The target is FlgN from Lachnospiraceae, a member of a family of flagellar export chaperones. The site is a long surface formed by several of its helices, with hydrophobic side chains lying among charged and polar ones.

Target sequence: MDNNSTYIQVMIQSLNRKIEVLEKIIGYTQEQEHVLKEEEVDLDQFGDLIDEKQKWIEQLNLLDTGFEKLFERVKEEIQLHREEYHEEIEQMQGLIKKITDLGVVLQTSELRNKVRFEQYSANKKKEIREFKMSNTSASKYYQNMANQHQGQSYFLDKKK

The starting design is a 63-residue minibinder with a long first helix and a shorter second one.

Starting sequence: MKKKDSFYGSDDEKIEKKYEKQLKRLRKWYEFVAKMVIMVYSLDGDNNEEFFSILEKLKKLIE

Structure prediction before any mutation:
Amino acid sequence: MDNNSTYIQVMIQSLNRKIEVLEKIIGYTQEQEHVLKEEEVDLDQFGDLIDEKQKWIEQLNLLDTGFEKLFERVKEEIQLHREEYHEEIEQMQGLIKKITDLGVVLQTSELRNKVRFEQYSANKKKEIREFKMSNTSASKYYQNMANQHQGQSYFLDKKK
Amino acid sequence: MKKKDSFYGSDDEKIEKKYEKQLKRLRKWYEFVAKMVIMVYSLDGDNNEEFFSILEKLKKLIE
Repeated sequence: MDNNSTYIQVMIQSLNRKIEVLEKIIGYTQEQEHVLKEEEVDLDQFGDLIDEKQKWIEQLNLLDTGFEKLFERVKEEIQLHREEYHEEIEQMQGLIKKITDLGVVLQTSELRNKVRFEQYSANKKKEIREFKMSNTSASKYYQNMANQHQGQSYFLDKKK
Repeated sequence: MKKKDSFYGSDDEKIEKKYEKQLKRLRKWYEFVAKMVIMVYSLDGDNNEEFFSILEKLKKLIE
């Protein structure tokens, strides 16, 4: 009984911590949105925000693994004694509802960022293709000049 | 003009791939949220209308 009560309190702490971590991830996702809305997108800044966000995403994974293990240890005790754990069950349900709501906020923000990033990327690839097409004509001219030179004077390059 | 050429160098491609990898990991995390909802709400009973409402919301968002 005392061990199970301790495990349940750790589970509740884990859910509260997850909410804090999710709020950090949402904050970095909002900073990424600001970067993508700028007239000139700073891709290095965007990448730094990916790295910061990744640290917090890894915290989510650790918290989830720990929560699942504790749940397996206590689930039967809680189910057999629901009245005794009524307040803890309701508390966890409220926290899970909050986590779900934050997950929806995060996914919605991530979808907006994904669309903006893809539009930026497509526009930059188009600009590069147009620049390369201009240079391809110059490159072909340069190769024709080199071929004429090779045919006329590359006897000097024959291993004498 | 020269900044256009540098956008899709190896550093820019690394950022794009890292972003794609991160988005895929978050999609897997959304699936785990659904698992947690099932775990916690099963403690109180399987007929909870809030339980099914939350799952339906997450299911639509995960695909």

None of these binders has been made or tested, so every structure and binding effect here is a prediction. Each candidate mutates the template, the best binder so far, and is compared with it.

## Positions 15 and 18

What happens when Ile15His and Lys18Asn enter the first helix? The calculation has no preference, so the template stays. His15 keeps isoleucine's contacts with target Leu43 and Gly47 and adds a hydrogen bond to target Asp44. The shorter, neutral Asn18 loses the salt bridge to target Asp51, so gain and loss may cancel.

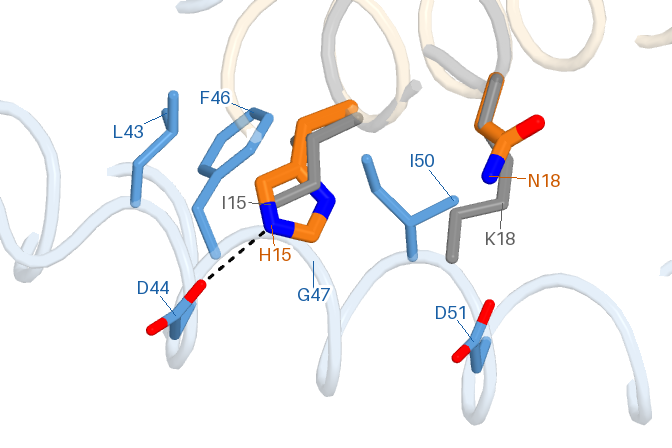
Ile15His and Lys18Asn near target Leu43, Asp44, Ile50 and Asp51, with old side chains gray, new ones orange and target residues blue. In every panel, a dashed line is a polar contact in that particular model; the text goes by what most predictions agree on, which may be fewer bonds.

## Positions 22 and 32

How do Gln22Leu and Phe32Thr fare? They are predicted to improve binding, and this candidate becomes the template. Gln22 made hydrogen bonds to target Gln54 and the backbone of Ile50. Leucine instead nestles among target Ile50, Lys53, Gln54 and Ile57, where the two isoleucines plausibly suit a nonpolar neighbor. Thr32 still touches target Asp64 but leaves Glu68, removing an aromatic ring from an acidic patch. Either mutation could be responsible.

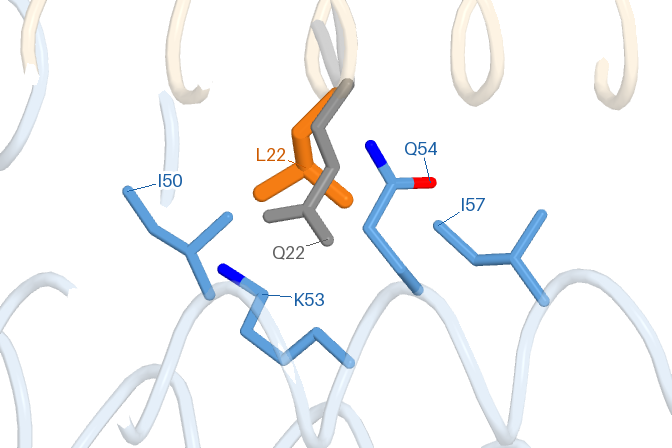
Gln22Leu among target Ile50, Lys53, Gln54 and Ile57.

## Positions 12 and 44

What about Asp12Gln with Asp44Glu, in the loop between the helices? The pair is predicted to be harmless, and the template stands. Gln12 rests on target Leu43 as aspartate did. Glu44 reaches farther, touching target Ile89 and hydrogen bonding to His86, but the extra contact brings no evident advantage.

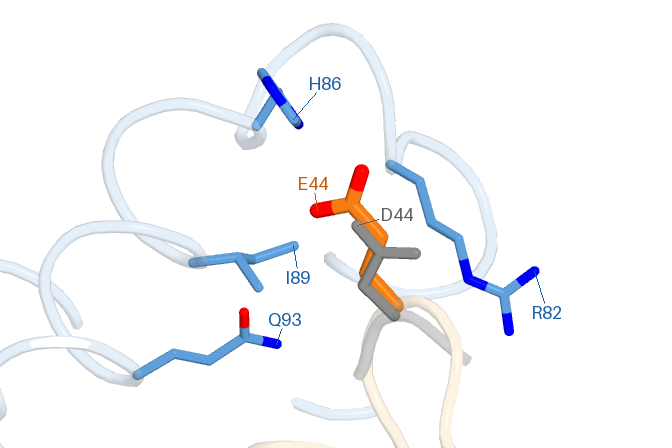
Asp44Glu beside target Arg82, His86, Ile89 and Gln93.

## Positions 43 and 58

What follows from Leu43Ser and Leu58Glu? The calculation disfavors them, and both are dropped. The binder's Leu43 lay against target Phe71, Lys75, Ile78 and Ile89, whereas serine offers only a backbone hydrogen bond to target Arg82. On the second helix, Glu58 scarcely reaches target Thr100, which leucine covered. Lost hydrophobic packing is the likely cost, at one or both sites.

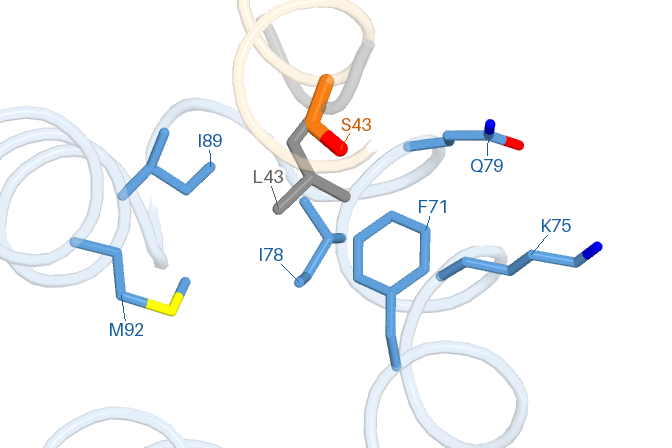
Leu43Ser near target Phe71, Lys75, Ile78 and Ile89.

## Positions 32 and 60

Do Thr32Ser and Lys60Arg make a difference? Predicted binding is about the same, and neither is kept. Ser32 swaps threonine's packing on target Asp64 for a hydrogen bond, suggesting that either small hydroxyl side chain fits. Arg60 only grazes target Gln107, losing the backbone hydrogen bond present with lysine.

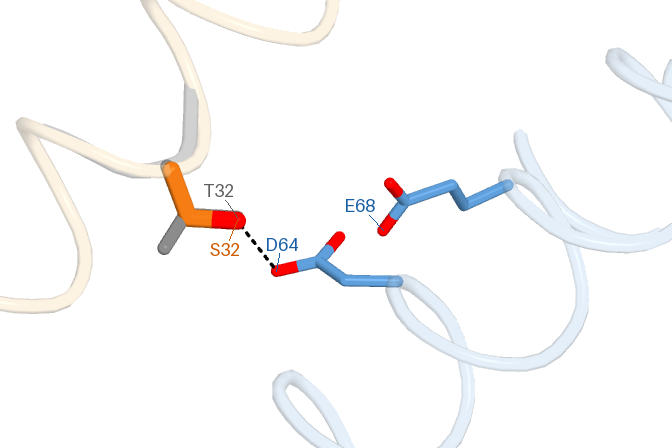
Thr32Ser beside target Asp64 and Glu68.

## Positions 39 and 41

How does the complex respond to Met39Val and Tyr41His? They are predicted to destabilize it, so the template is retained. Met39 spanned target Phe67, Glu68 and Phe71, but the shorter valine reaches only Phe71. The binder's Lys35 also loses its salt bridge to target Glu68. Since His41 still rests on target Gln93, position 39 is the likelier cause.

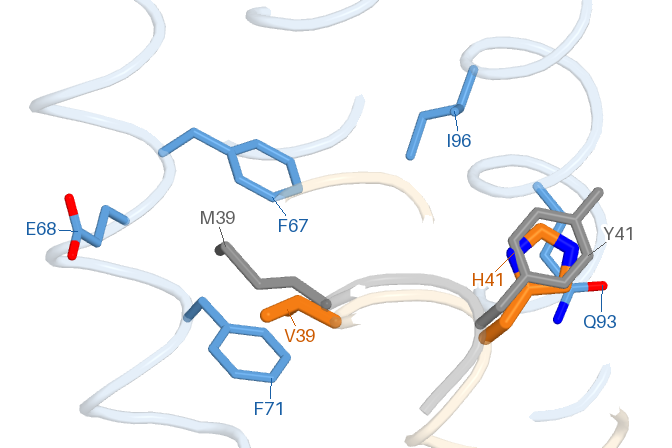
Met39Val and Tyr41His with target Phe67, Glu68, Phe71 and Gln93.

## Positions 8 and 30

What comes of Tyr8Trp with Tyr30Leu? The calculation neither favors nor disfavors them, and they are set aside. Tyr8 touched target Ile128, while the larger tryptophan spreads over target Leu43, Tyr120, Ser121, Lys124 and Lys125. Leu30 keeps contact with target Gln107 but has no hydroxyl to bond with the Gly103 backbone. That loss may offset the added surface.

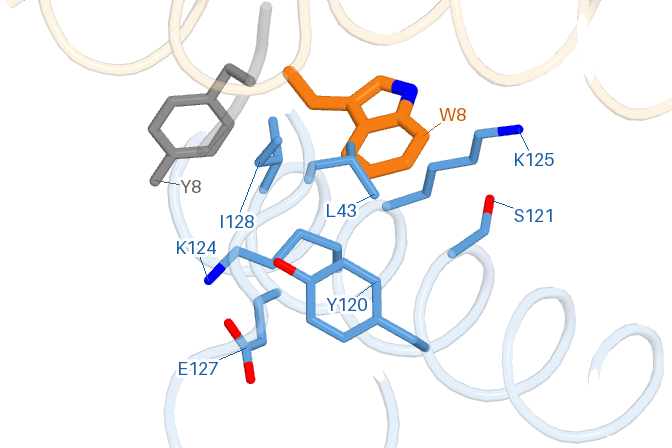
Tyr8Trp near target Leu43, Tyr120, Lys124 and Ile128.

## Positions 15 and 16

And Ile15Leu together with Glu16Phe? Their predicted effect is neutral, leaving the template in place. Leu15 adds target Phe46 to the Leu43 and Phe117 that isoleucine touched. Phe16 lies on target Phe117 and Glu118 but forfeits glutamate's hydrogen bond to Ser121 and salt bridge to Lys125. Packing seems to replace polar bonds at little net gain.

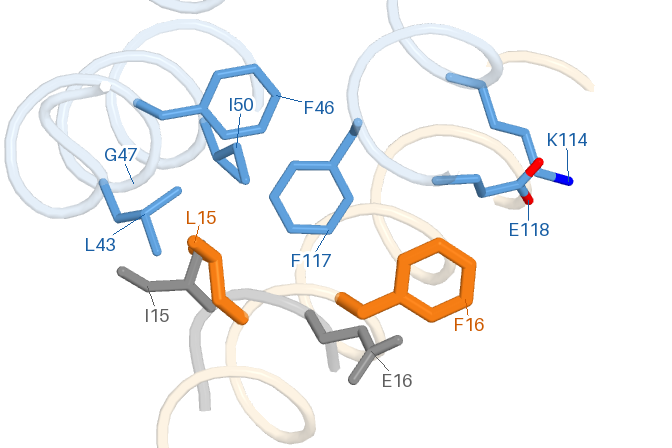
Ile15Leu and Glu16Phe near target Leu43, Phe46, Phe117 and Glu118.

## Positions 26 and 40

What do Leu26Gln and Val40Arg do? They are predicted to impair binding severely and are discarded. Leu26 sat on target Ile57 and Leu106, and Val40 among target Phe67, Met92, Gln93 and Ile96. The binder now adopts a different pose, with Gln26 on target Phe46 and Lys114, and Arg40 just brushing Glu68. Burying an amide or a bulky charge in these greasy sites is probably too costly, though their separate effects are unknown.

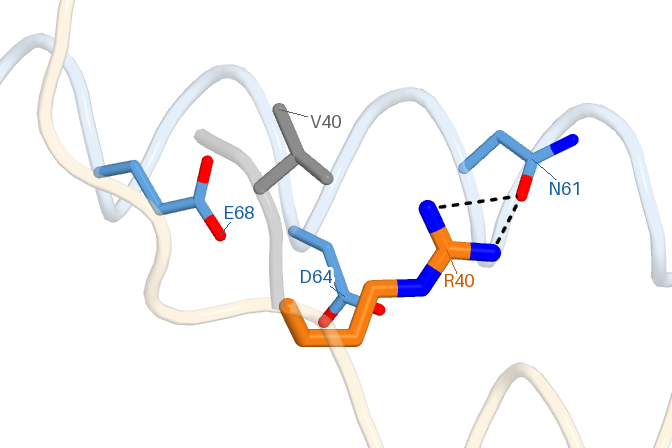
Val40Arg near target Asn61, Asp64 and Glu68, with the old binder superimposed on the new pose.

## Positions 4 and 44

Do the loop mutations Lys4Gln and Asp44Asn matter? They are predicted to be harmless but are not adopted. Lys4 had no lasting contact, and glutamine merely skims target Phe131. Asn44 firms up a faint contact with target Ile89 and gains a backbone hydrogen bond to Arg82. Both positions appear peripheral.

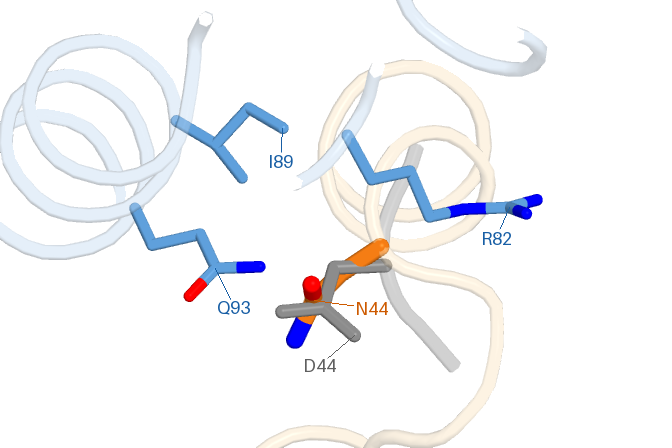
Asp44Asn beside target Arg82, Ile89 and Gln93.

## Positions 8 and 25

Where do Tyr8Lys and Arg25Ala leave the design? The calculation rates it level with the template, which stays. Lys8 lets go of target Ile128, and Ala25 gives up arginine's hydrogen bond to target Gln54 and salt bridge to Glu58. Such polar bonds may be worth little when water competes for the same partners.

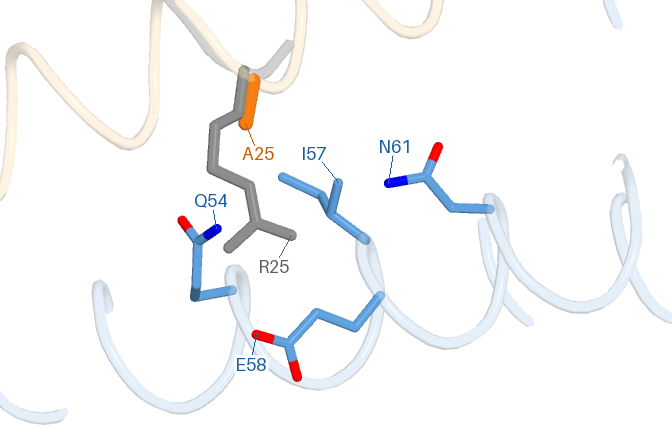
Arg25Ala near target Gln54, Ile57, Glu58 and Asn61.

## Positions 12 and 18

What is the effect of Asp12Glu and Lys18Tyr? The calculation favors them, and both pass into a new template. Asp12 touched only target Leu43, while the longer glutamate also reaches Tyr120, Ser121 and Lys124. Tyr18 trades lysine's salt bridge with target Asp51 for a hydrogen bond and lays its ring across target Ile50, Asp51 and Gln54. Broader coverage probably helps, but the credit cannot be divided.

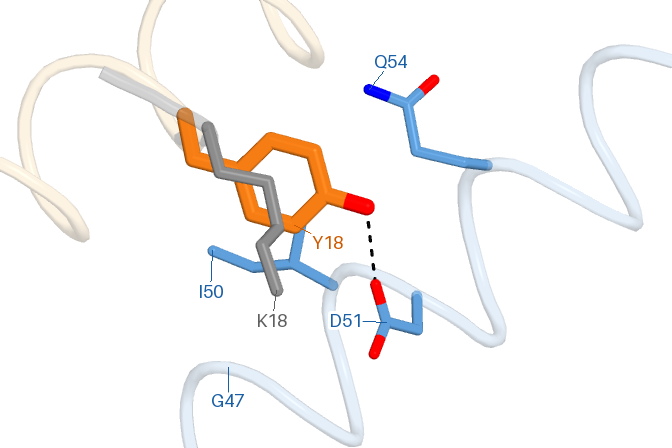
Lys18Tyr with target Gly47, Ile50, Asp51 and Gln54.

## Positions 5 and 61

How do Asp5Asn and Leu61Ala compare with this template? They are predicted to be harmful and are not kept. Position 5 has no persistent contact either way. Leu61 covered target Gly103, Val104 and Gln107, whereas alanine offers just a backbone hydrogen bond to Gln107, making it the main suspect. The distant binder Glu12 also slips off target Leu43 and Tyr120, for reasons the contacts do not reveal.

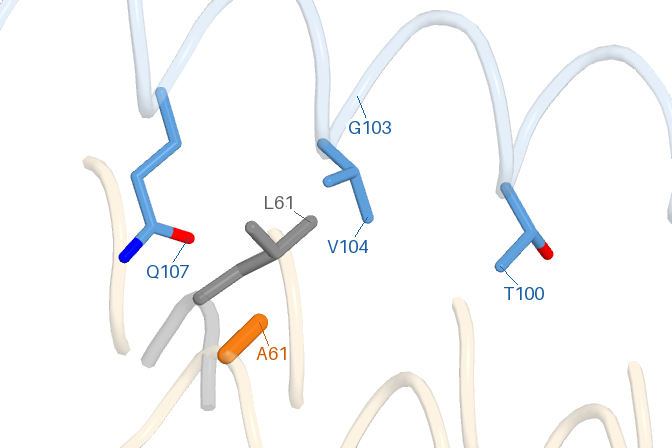
Leu61Ala near target Thr100, Gly103, Val104 and Gln107.

## Positions 44 and 61

What if Leu61Ala is paired with Asp44Asn? This combination is predicted to impair binding, so the template holds. Asn44 settles against target Ile89, while Ala61 again uncovers target Gly103 and Val104, and binder Glu12 shifts as before. Asp44Asn was tolerated earlier, which strengthens the case against alanine.

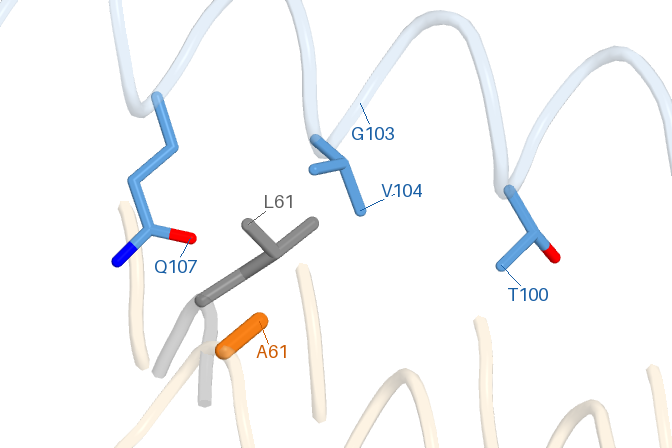
Leu61Ala beside target Gly103, Val104 and Gln107.

## Positions 41 and 61

And if Leu61Ala comes with Tyr41Trp? The pair is disfavored by the calculation and left behind. Trp41 extends from target Gln93 onto Ile96 and Lys97 but loses tyrosine's hydrogen bond to the Gln93 backbone. Ala61 hardly touches target Gln107. A decline with three different partners suggests that leucine's packing matters.

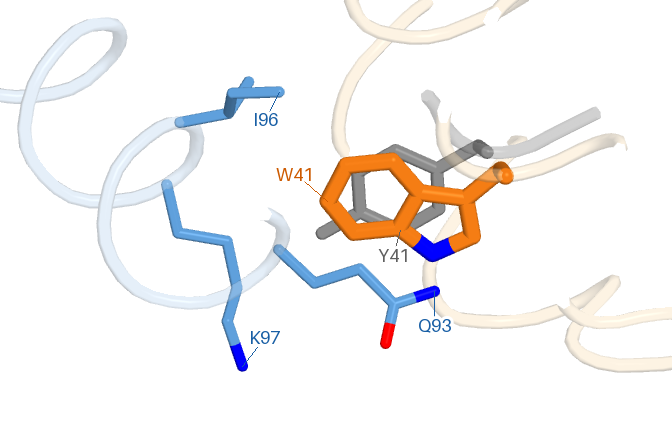
Tyr41Trp against target Gln93, Ile96 and Lys97.

## Positions 44 and 47

What changes with Asp44Asn and Asn47Lys? Predicted binding barely moves, and the template remains. Asn44 again meets target Ile89, while Lys47 loses asparagine's hydrogen bond to target Gln93 and finds no stable partner. That bond looks dispensable.

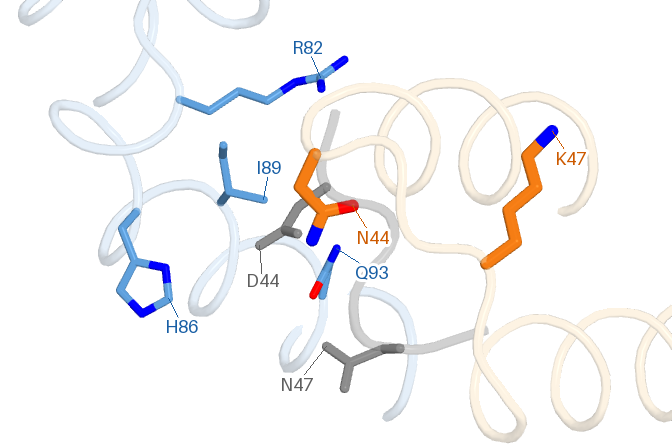
Asp44Asn and Asn47Lys near target Arg82, His86, Ile89 and Gln93.

## What the target wants

The best design carries Asp12Glu, Lys18Tyr, Gln22Leu and Phe32Thr. It is favored over the start, and its interface is predicted with confidence.

Final sequence: MKKKDSFYGSDEEKIEKYYEKLLKRLRKWYETVAKMVIMVYSLDGDNNEEFFSILEKLKKLIE

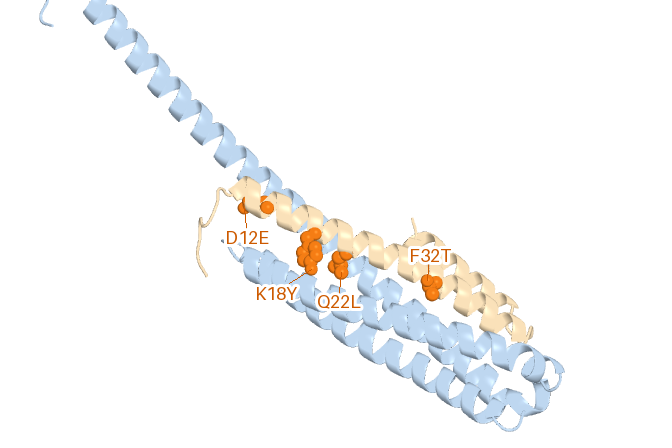
The final complex, with the target pale blue, the binder pale orange and side chains that differ from the start as orange spheres.

The predictions favor a hydrophobic stripe along the first helix: binder Leu22 and Leu26 around target Ile57, then Met39, Val40 and Leu43 against the patch containing target Phe67, Phe71, Ile89 and Ile96. Binder Trp29 and Met36 also make broad contacts, though neither was varied. On the second helix, the predictions favor leucine at 61, over target Gly103 and Val104, and possibly at 58.

Among polar sites, the favored design has a glutamate at binder position 12 reaching target Lys124, a tyrosine at 18 that both packs and hydrogen bonds, and a small hydroxyl side chain at 32 beside target Asp64. Binder positions 8, 25, 44 and 47 appear tolerant, and extra contacts at 8 and 44 brought no clear gain. Because mutations came in pairs, these assignments remain inferences. What the calculation most consistently disfavors is shortening the hydrophobic anchors or replacing them with polar or charged residues, above all at 26 and 40 together.